# Reading a minibinder interface, one substitution at a time

Let me begin with a proline. It sat in a helix of our target, a CoA-binding protein from Chloroflexota, and offered a small, rigid, nonpolar surface right after a lysine and an arginine. Facing it was a minibinder of 66 residues. Every structure and outcome I'll describe came from computational prediction, and none was measured at the bench.

The target, possibly one domain of a larger protein: MRSEKEILEQSQIIAVVGATSKEKRPGNIAPNFLINCGFTIIPVNPMEESVHGIPCVPDLDSITEQIDIVSVFRRSDAVPEITDAAIRIKASAVWMQEGVEHQKSASKLQANNIDVISNRCIHCAINDHFPDGLKKDKS

The starting binder: QREPDYFEFERLMFRYMNAFDINEDREQAREYFEEARRYAEGTSFEDPEDREEVRDNLAYMYDRLN

In silico complex, binder last:
């Protein structure tokens, strides 16, 4: 299991499940913050066309890129379905936002060699580990 | 670069939003709102835009609870 800092340093492509265009929502604020850090964001939301100008995909299975982090902004009862999809697409990590956790899913992800962060604000983690800012190098 | 007290308010605001918007737990959200409000009342924010943003977000959080 990689640490939070290692995951953040080594990742480029983040699929955000529960991303939204609604202002003042965790699924709106966090993706914007991640974009400003230089991460490549794929918003996953079947009910929206775009988030922060980026076209949404309806589900994780629609993504053909290798996903470094599946960032989860959904209620804990949605986590089992997201876990199964993350395993199918062989995501490198699943990051469950603060207030989101599911122990059986976390165990299943670990058994499939997928790093798991639970009940943790990704925005806060970046500020904690990188107080001077995190900048990703994009080609 | 961001000031530490702005980041601390933002952390509390995210806790509120996660409780309110993700978990639909209004009692927990109210507790985080009160914590955010107390922090803001005890903190001087140097940047006027930060002060206004803090005020606006507290009003937003309060209105949603009531």
């Amino acid at each position: 299991m990689r640490s939070e800092k290692e995951i953040l340093e080594q990742s480029q492509i983040i699929a955000v499940v529960g991303a939204t265009s609604k202002e003042k929502r965790p699924g709106n604020i966090a993706p914007n913050f991640l974009i400003n850090c230089g991460f490549t964001i794929i918003p996953v939301n079947p009910m929206e066309e775009s988030v922060h100008g980026i076209p949404c995909v309806p589900d994780l299975d629609s993504i053909t890129e290798q996903i470094d982090i599946v960032s989860v902004f959904r209620r804990s009862d949605a986590v089992p379905e997201i876990t199964d999809a993350a395993i199918r697409i062989k995501a490198s990590a699943v990051w469950m936002q603060e207030g989101v956790e599911h122990q059986k899913s976390a165990s299943k992800l670990q058994a499939n060699n997928i790093d798991v962060i639970s009940n943790r604000c990704i925005h806060c983690a970046i500020n904690d580990h990188f107080p001077d800012g995190l900048k990703k190098d994009k080609s | 670069q961001r000031e530490p007290d702005y980041f601390e308010f933002e952390r509390l605001m995210f806790r509120y939003m996660n409780a309110f918007d993700i978990n639909e737990d209004r009692e927990q959200a109210r507790e985080y709102f009160e914590e955010a409000r107390r922090y803001a009342e005890g903190t001087s924010f140097e940047d006027p835009e930060d002060r206004e943003e803090v005020r606006d977000n507290l009003a937003y959080m309060y209105d949603r609870l009531n």

That proline was the target's P26, and the binder's first helix ran across it. Toward one end, binder F7, E10, R11 and F14 met the target helix bearing H123, C124, N127 and D128. In the middle, binder M17 and D21 lay against P26, with D21 forming a salt bridge to target R25. Further along, binder N18, I22 and N23 reached the loops carrying target F73 and Q97 to G99. The binder's third helix added hydrogen bonds from N57 and Y60 to target K24 and R25.

A script chose the substitutions, all in the binder. Each variant was built on, and compared with, the best design up to that point, which I'll call the working design.

## 1. F14L

With F14L, predicted binding decreased relative to the starting design. The binder's phenylalanine had rested against target I29, C121 and H123, whereas the leucine variant could not be placed on the target with confidence. Leucine is hydrophobic too, so I suspect that the breadth of the ring mattered. F14 stayed.

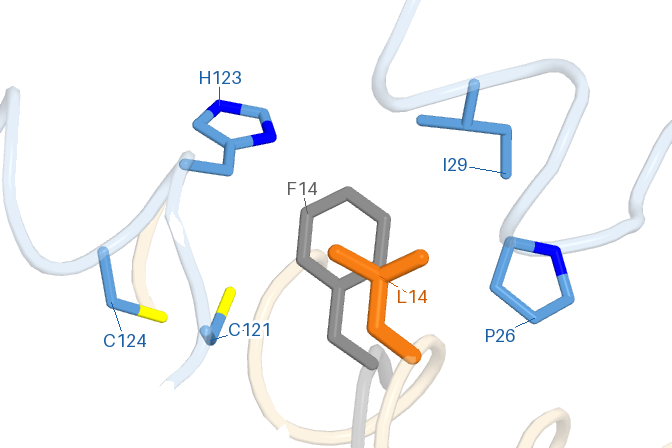
F14L near target P26, I29, C121, H123 and C124, with the old side chain in gray, the new one in orange and the target's residues in blue. Dashes in these pictures mark polar contacts in a single prediction; the text counts only contacts that most of the models share.

## 2. M13S

I'd call M13S a winner for predicted binding. Neither methionine nor serine kept a steady contact with the target. Elsewhere, binder N18 gained a hydrogen bond to target Q97, while M17 and N57 lost touch with target K24, and Y60 lost its bond to target R25. Those shifts offered no clear explanation, but S13 entered the working design.

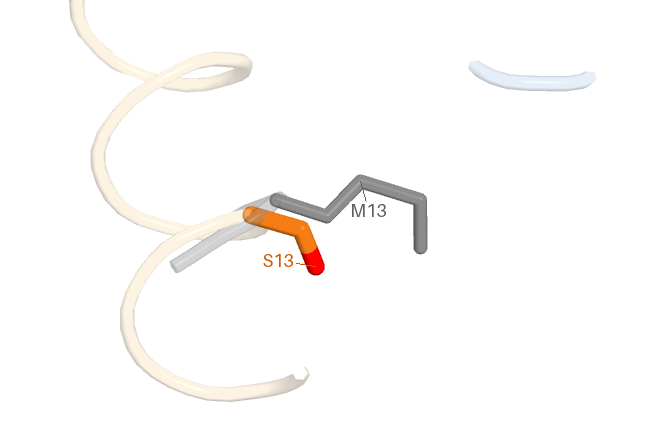
M13S, with no target residue close enough to be drawn.

## 3. F14L

The F14L variant, now carrying S13, was predicted to bind worse. In this working design, the ring reached target C124 as well as I29, C121 and H123. With leucine there was again no reliable placement, so the new background had not rescued the substitution.

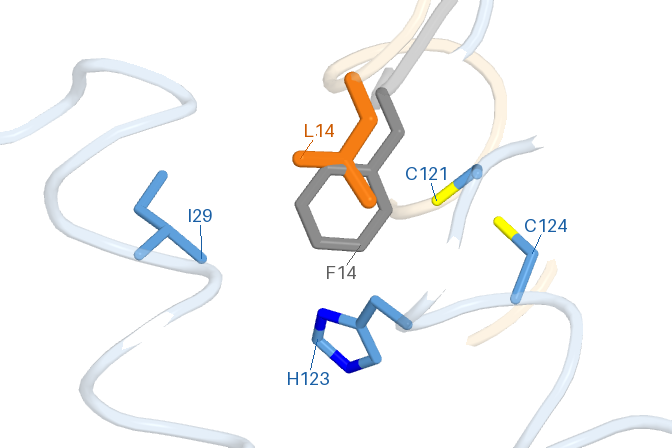
F14L beside target I29, C121, H123 and C124.

## 4. N18S

For N18S, predicted binding improved greatly. The asparagine had pressed against target Q97 and E98 and hydrogen-bonded to Q97; the serine bonded to the backbone of E98. Binder F14 now reached target P26, and M17 and Y60 engaged target R25. Some contacts went, including a salt bridge from binder E24 to target R75.

My inference is that a shorter polar side chain let the helix settle more snugly against the loop. The working design became M13S/N18S.

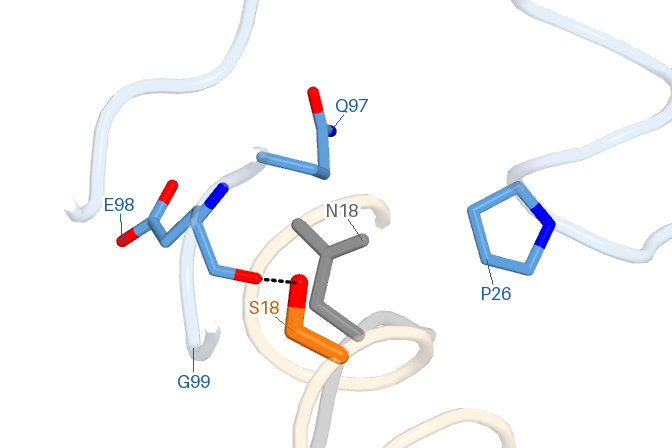
N18S beside target P26, Q97, E98 and G99.

## 5. N23S

Consider N23S: predicted affinity was sharply lowered. Both asparagine and serine hydrogen-bonded to the backbone of target G99. But binder F14 lost target P26 and C124, and Y60 lost R25, although I22 picked up Q97. Perhaps the shorter serine could keep its bond only by shifting the helix. N23 stayed.

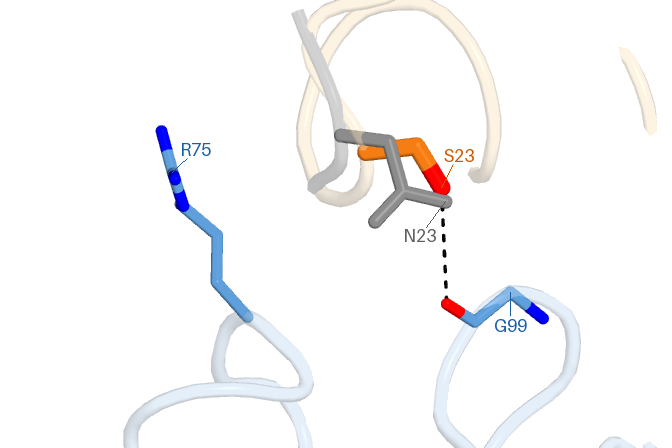
N23S near target R75 and G99.

## 6. E10Q

With E10Q in place, binding was expected to stay about level. The glutamate had lain against target H123 and hydrogen-bonded to both H123 and N127, while glutamine kept only the bond to N127. Apparently a neutral polar group of similar size could serve here. With no gain, E10 was retained.

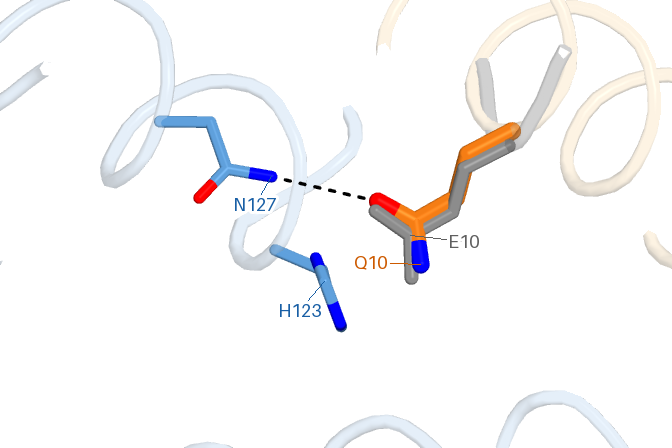
E10Q beside target H123 and N127.

## 7. F7I

I'd count F7I as a win for predicted binding. Isoleucine leaned on target N127, just as phenylalanine had, and at the far end of the helix binder I22 regained target Q97. This edge of the site evidently needed no aromatic ring, and a compact side chain may have eased the fit. The working design became F7I/M13S/N18S.

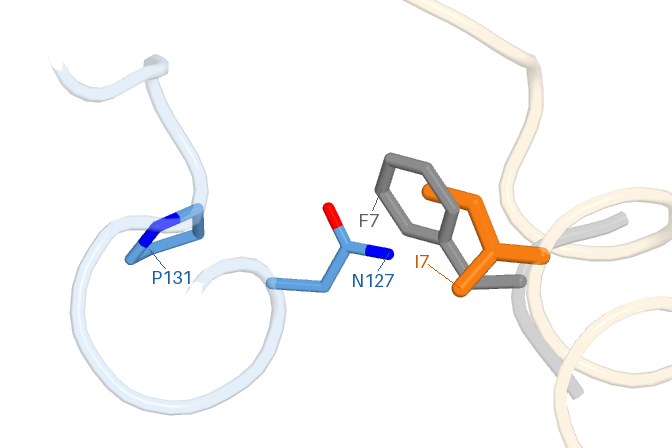
F7I near target N127 and P131.

## 8. M17A

The M17A variant was predicted to bind far worse. Methionine had stretched across target R25, P26 and I29, and with alanine no confident arrangement of the complex emerged. A long, flexible, nonpolar side chain can mold itself around a proline, and a lone methyl group probably left that surface uncovered. M17 stayed.

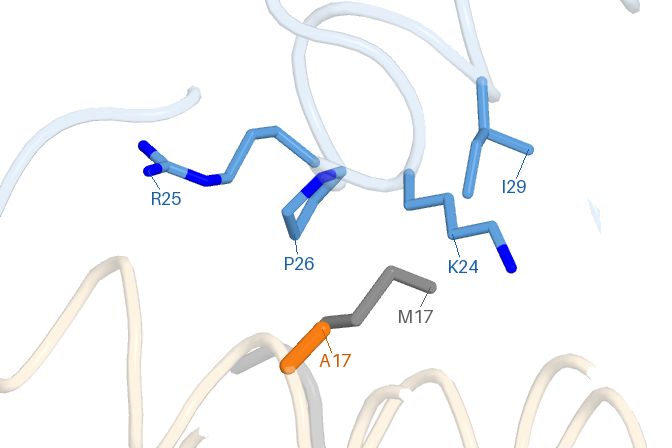
M17A beside target K24, R25, P26 and I29.

## 9. F14L

When F14L was made on this working design, predicted binding worsened greatly. By now the phenylalanine touched target P26, I29, A30, C121, H123 and C124. Leucine held only I29 and H123, and a new contact between binder M17 and target K24 did not compensate. The ring seemed to bridge both target helices more fully than leucine could, and it was kept.

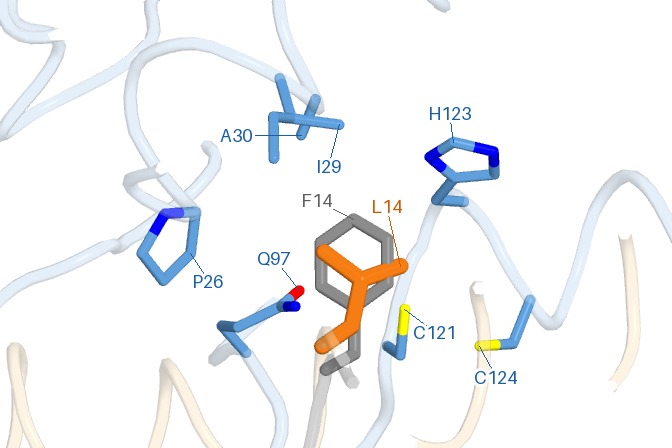
F14L among target P26, I29, A30, Q97, C121, H123 and C124.

## 10. N23S

Take N23S, this time alongside I7: computed affinity fell steeply. The bond to the backbone of target G99 survived again, but binder F14 lost target P26 and A30, and E10 no longer rested on H123. Notice that both serine variants disturbed F14, more than two turns away. That suggested N23 helped position the whole helix, and it remained.

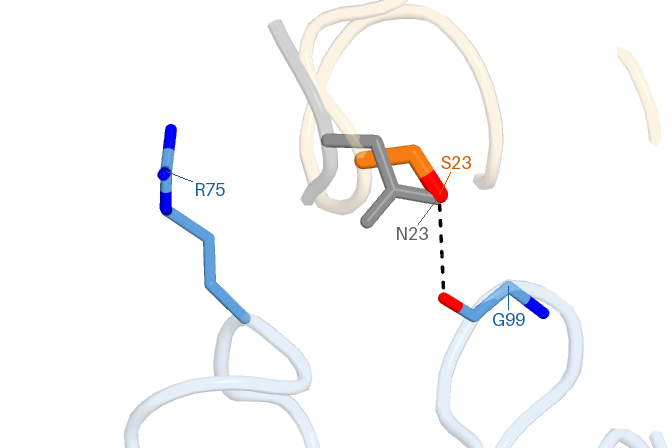
N23S with target R75 and G99.

## 11. S18K

Once S18K was introduced, binding was expected to drop a long way. Serine's bond to the backbone of target E98 gave way to a complex that could not be modelled confidently. You might have expected lysine to pair with that glutamate. But since serine had also outperformed asparagine, limited room is the likelier reading. S18 stayed.

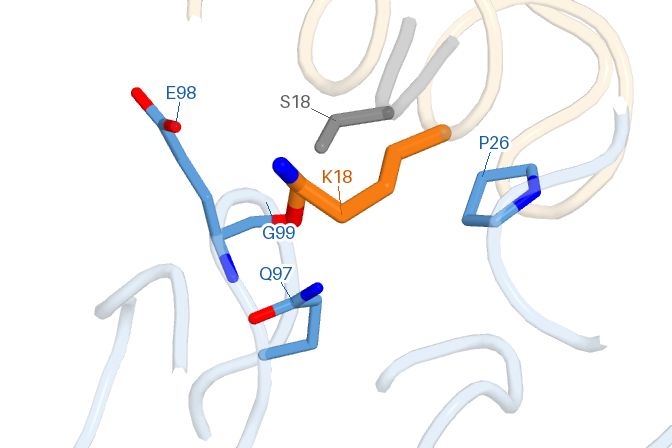
S18K beside target P26, Q97, E98 and G99.

## 12. I22S

I'd call I22S a heavy loser for predicted binding. Isoleucine had nestled among target P26, F73, R74, Q97 and V100; the serine variant found no dependable position on the target. A small hydroxyl-bearing side chain presumably could not fill a pocket lined by proline, phenylalanine and valine. I22 was kept.

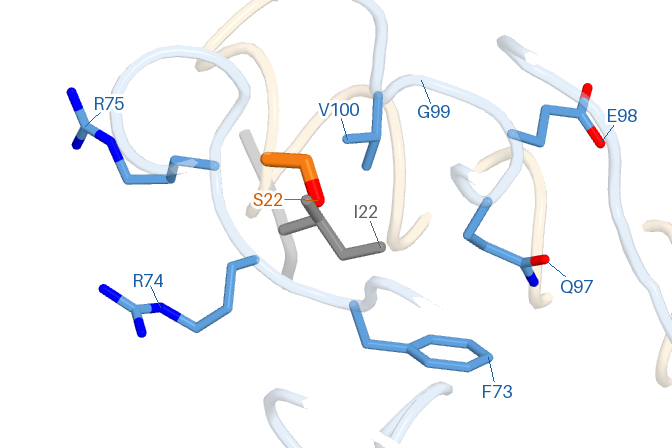
I22S near target F73, R74, R75, Q97, E98, G99 and V100.

## 13. E24D

The E24D variant was predicted to bind about as well as the working design. Binder E24, in a loop, only grazed target R75, and the shorter aspartate made no lasting contact. There seemed to be little to lose here, and the substitution was not carried forward.

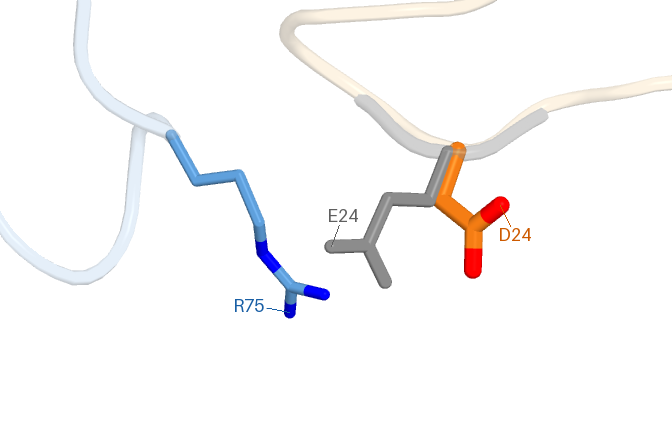
E24D near target R75.

## 14. E10F

In the case of E10F, modelled binding worsened greatly. Phenylalanine lay against target I29 and H123 but could not make glutamate's hydrogen bond to H123. Meanwhile, binder I7 lost target N127, F14 lost A30, and I22 lost Q97. The bulky ring may have bought its new contact by displacing the rest of the helix. E10 stayed.

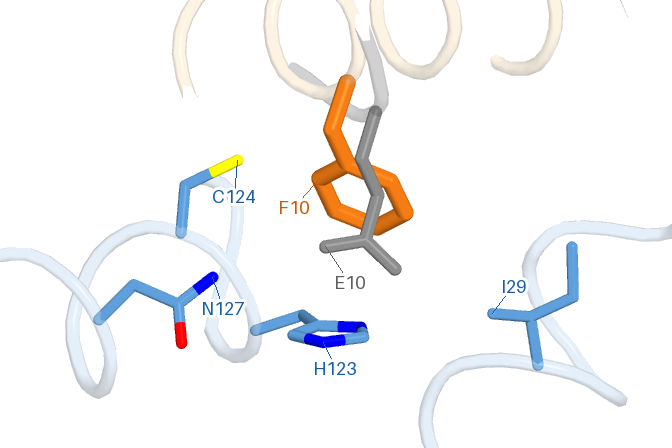
E10F beside target I29, H123, C124 and N127.

## 15. E10K

Now consider E10K, which lowered predicted affinity. Where glutamate had rested on target H123 and bonded to it, lysine merely brushed I29 and H123. Glutamine had been tolerated, so negative charge alone was not the story. I infer that the position suited a medium-length hydrogen-bond acceptor, which lysine is not. E10 was retained.

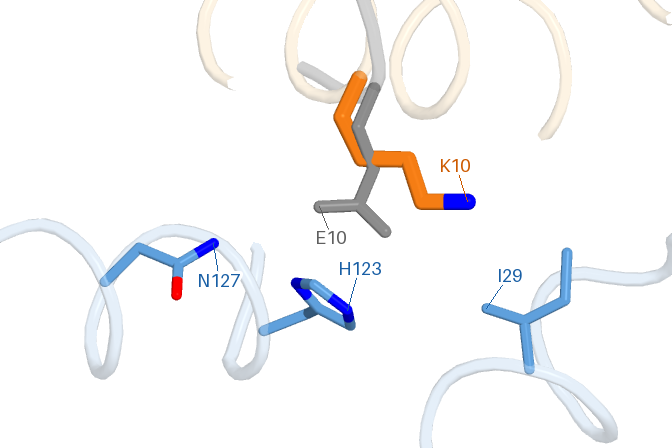
E10K near target I29, H123 and N127.

## 16. I22F

With I22F, binding was expected to decrease sharply. Phenylalanine touched the same target residues as isoleucine: P26, F73, R74, Q97 and V100. Yet binder N23 lost its bond to target G99, D21 came off P26, and F14 came off A30. If serine had been too small and polar, phenylalanine was probably too large, prying its neighbors away. I22 stayed.

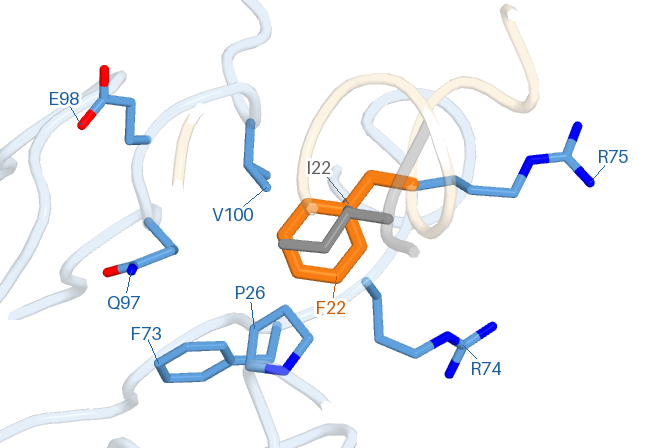
I22F among target P26, F73, R74, R75, Q97, E98 and V100.

## 17. Q1R

I'd call Q1R neutral for predicted binding. The binder's terminal glutamine had bonded to the backbone of target P131 and lain against D132. Arginine held no steady contact, even with that aspartate nearby. Contacts at a probably mobile chain end appeared to count for little, and Q1 was left as it was.

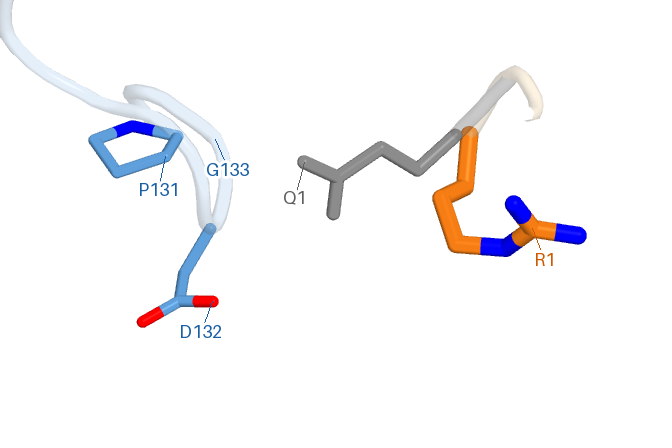
Q1R near target P131, D132 and G133.

## 18. F14I

The F14I variant bound far worse in the prediction. Isoleucine kept target C121 and H123 but gave up P26, I29, A30 and C124, and binder I22 lost target Q97. Like leucine, it seemed unable to cover the surface that the flat ring had spanned. F14 remained.

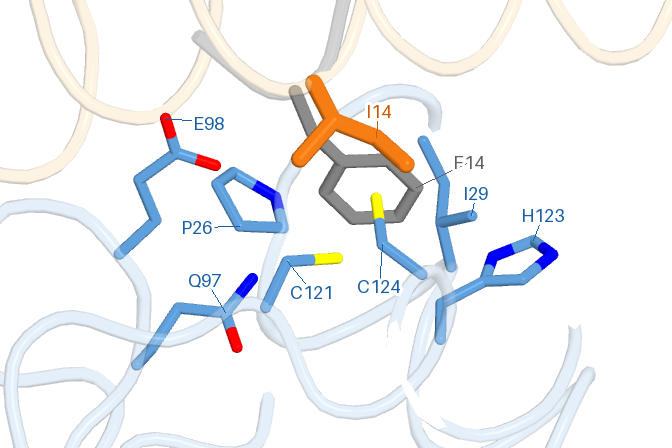
F14I among target P26, I29, Q97, E98, C121, H123 and C124.

## 19. F14V

As for F14V, predicted binding worsened greatly. Valine touched only target E98 and C121. Further back along the helix, binder I7 lost target N127, E10 lost its bond to H123, and R11 lost C124. With so small a side chain at the center, that end of the helix apparently lost its seating. F14 was kept.

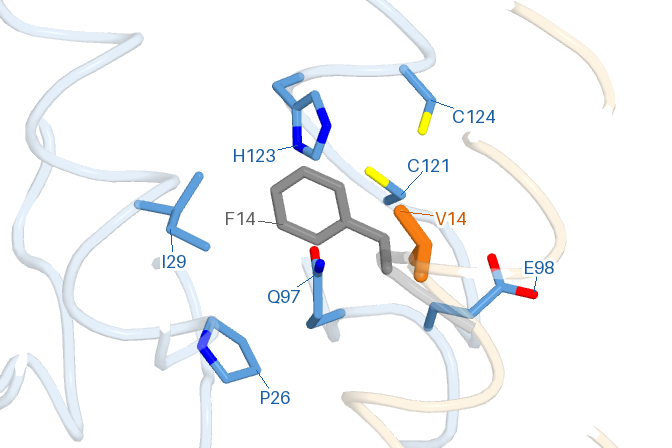
F14V among target P26, I29, Q97, E98, C121, H123 and C124.

## What this target wants from a binder

The best design overall was F7I/M13S/N18S. It had a confidently modelled interface and was predicted to bind far better than the start.

Its sequence: QREPDYIEFERLSFRYMSAFDINEDREQAREYFEEARRYAEGTSFEDPEDREEVRDNLAYMYDRLN

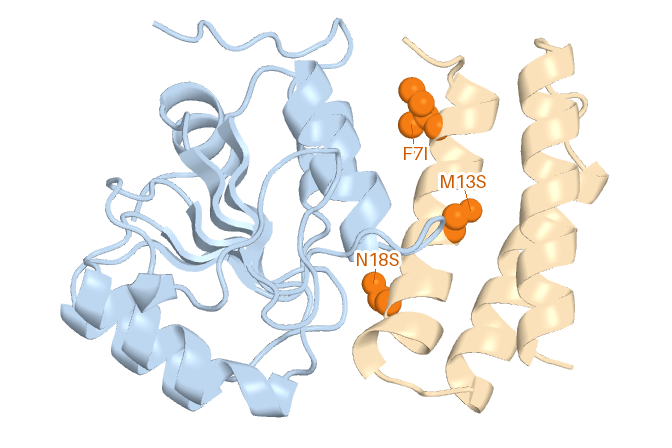
The whole final complex, with the target in pale blue, the binder in pale orange and the side chains that differ from the start as orange spheres.

So what should you take away? The predictions favored a helix with three well-fitted hydrophobic side chains around target P26. Binder position 14 called for phenylalanine, bridging toward C121, H123 and C124. Position 17 called for the reach of methionine over R25 and I29, and position 22 for the moderate bulk of isoleucine against F73 and V100.

Around that core, they favored a small serine at binder position 18 and an asparagine at 23, bonding to the backbone of target E98 and G99, respectively. Glutamate or glutamine suited position 10. Isoleucine beat phenylalanine at 7, and serine beat methionine at 13 for reasons that remained unclear. Positions 1 and 24 were indifferent to the substitutions tried. The salt bridges from binder R11, R15 and D21 to target D128, E98 and R25 were present in the best design, but no variant tested them directly.

The predictions argued against smaller aliphatic side chains at 14, alanine at 17, serine at 22 or 23, lysine at 10 or 18, and phenylalanine at 10 or 22. Above all, they favored side chains sized to leave their neighbors in place, because a substitution could keep its own contacts and still cost the helix contacts elsewhere.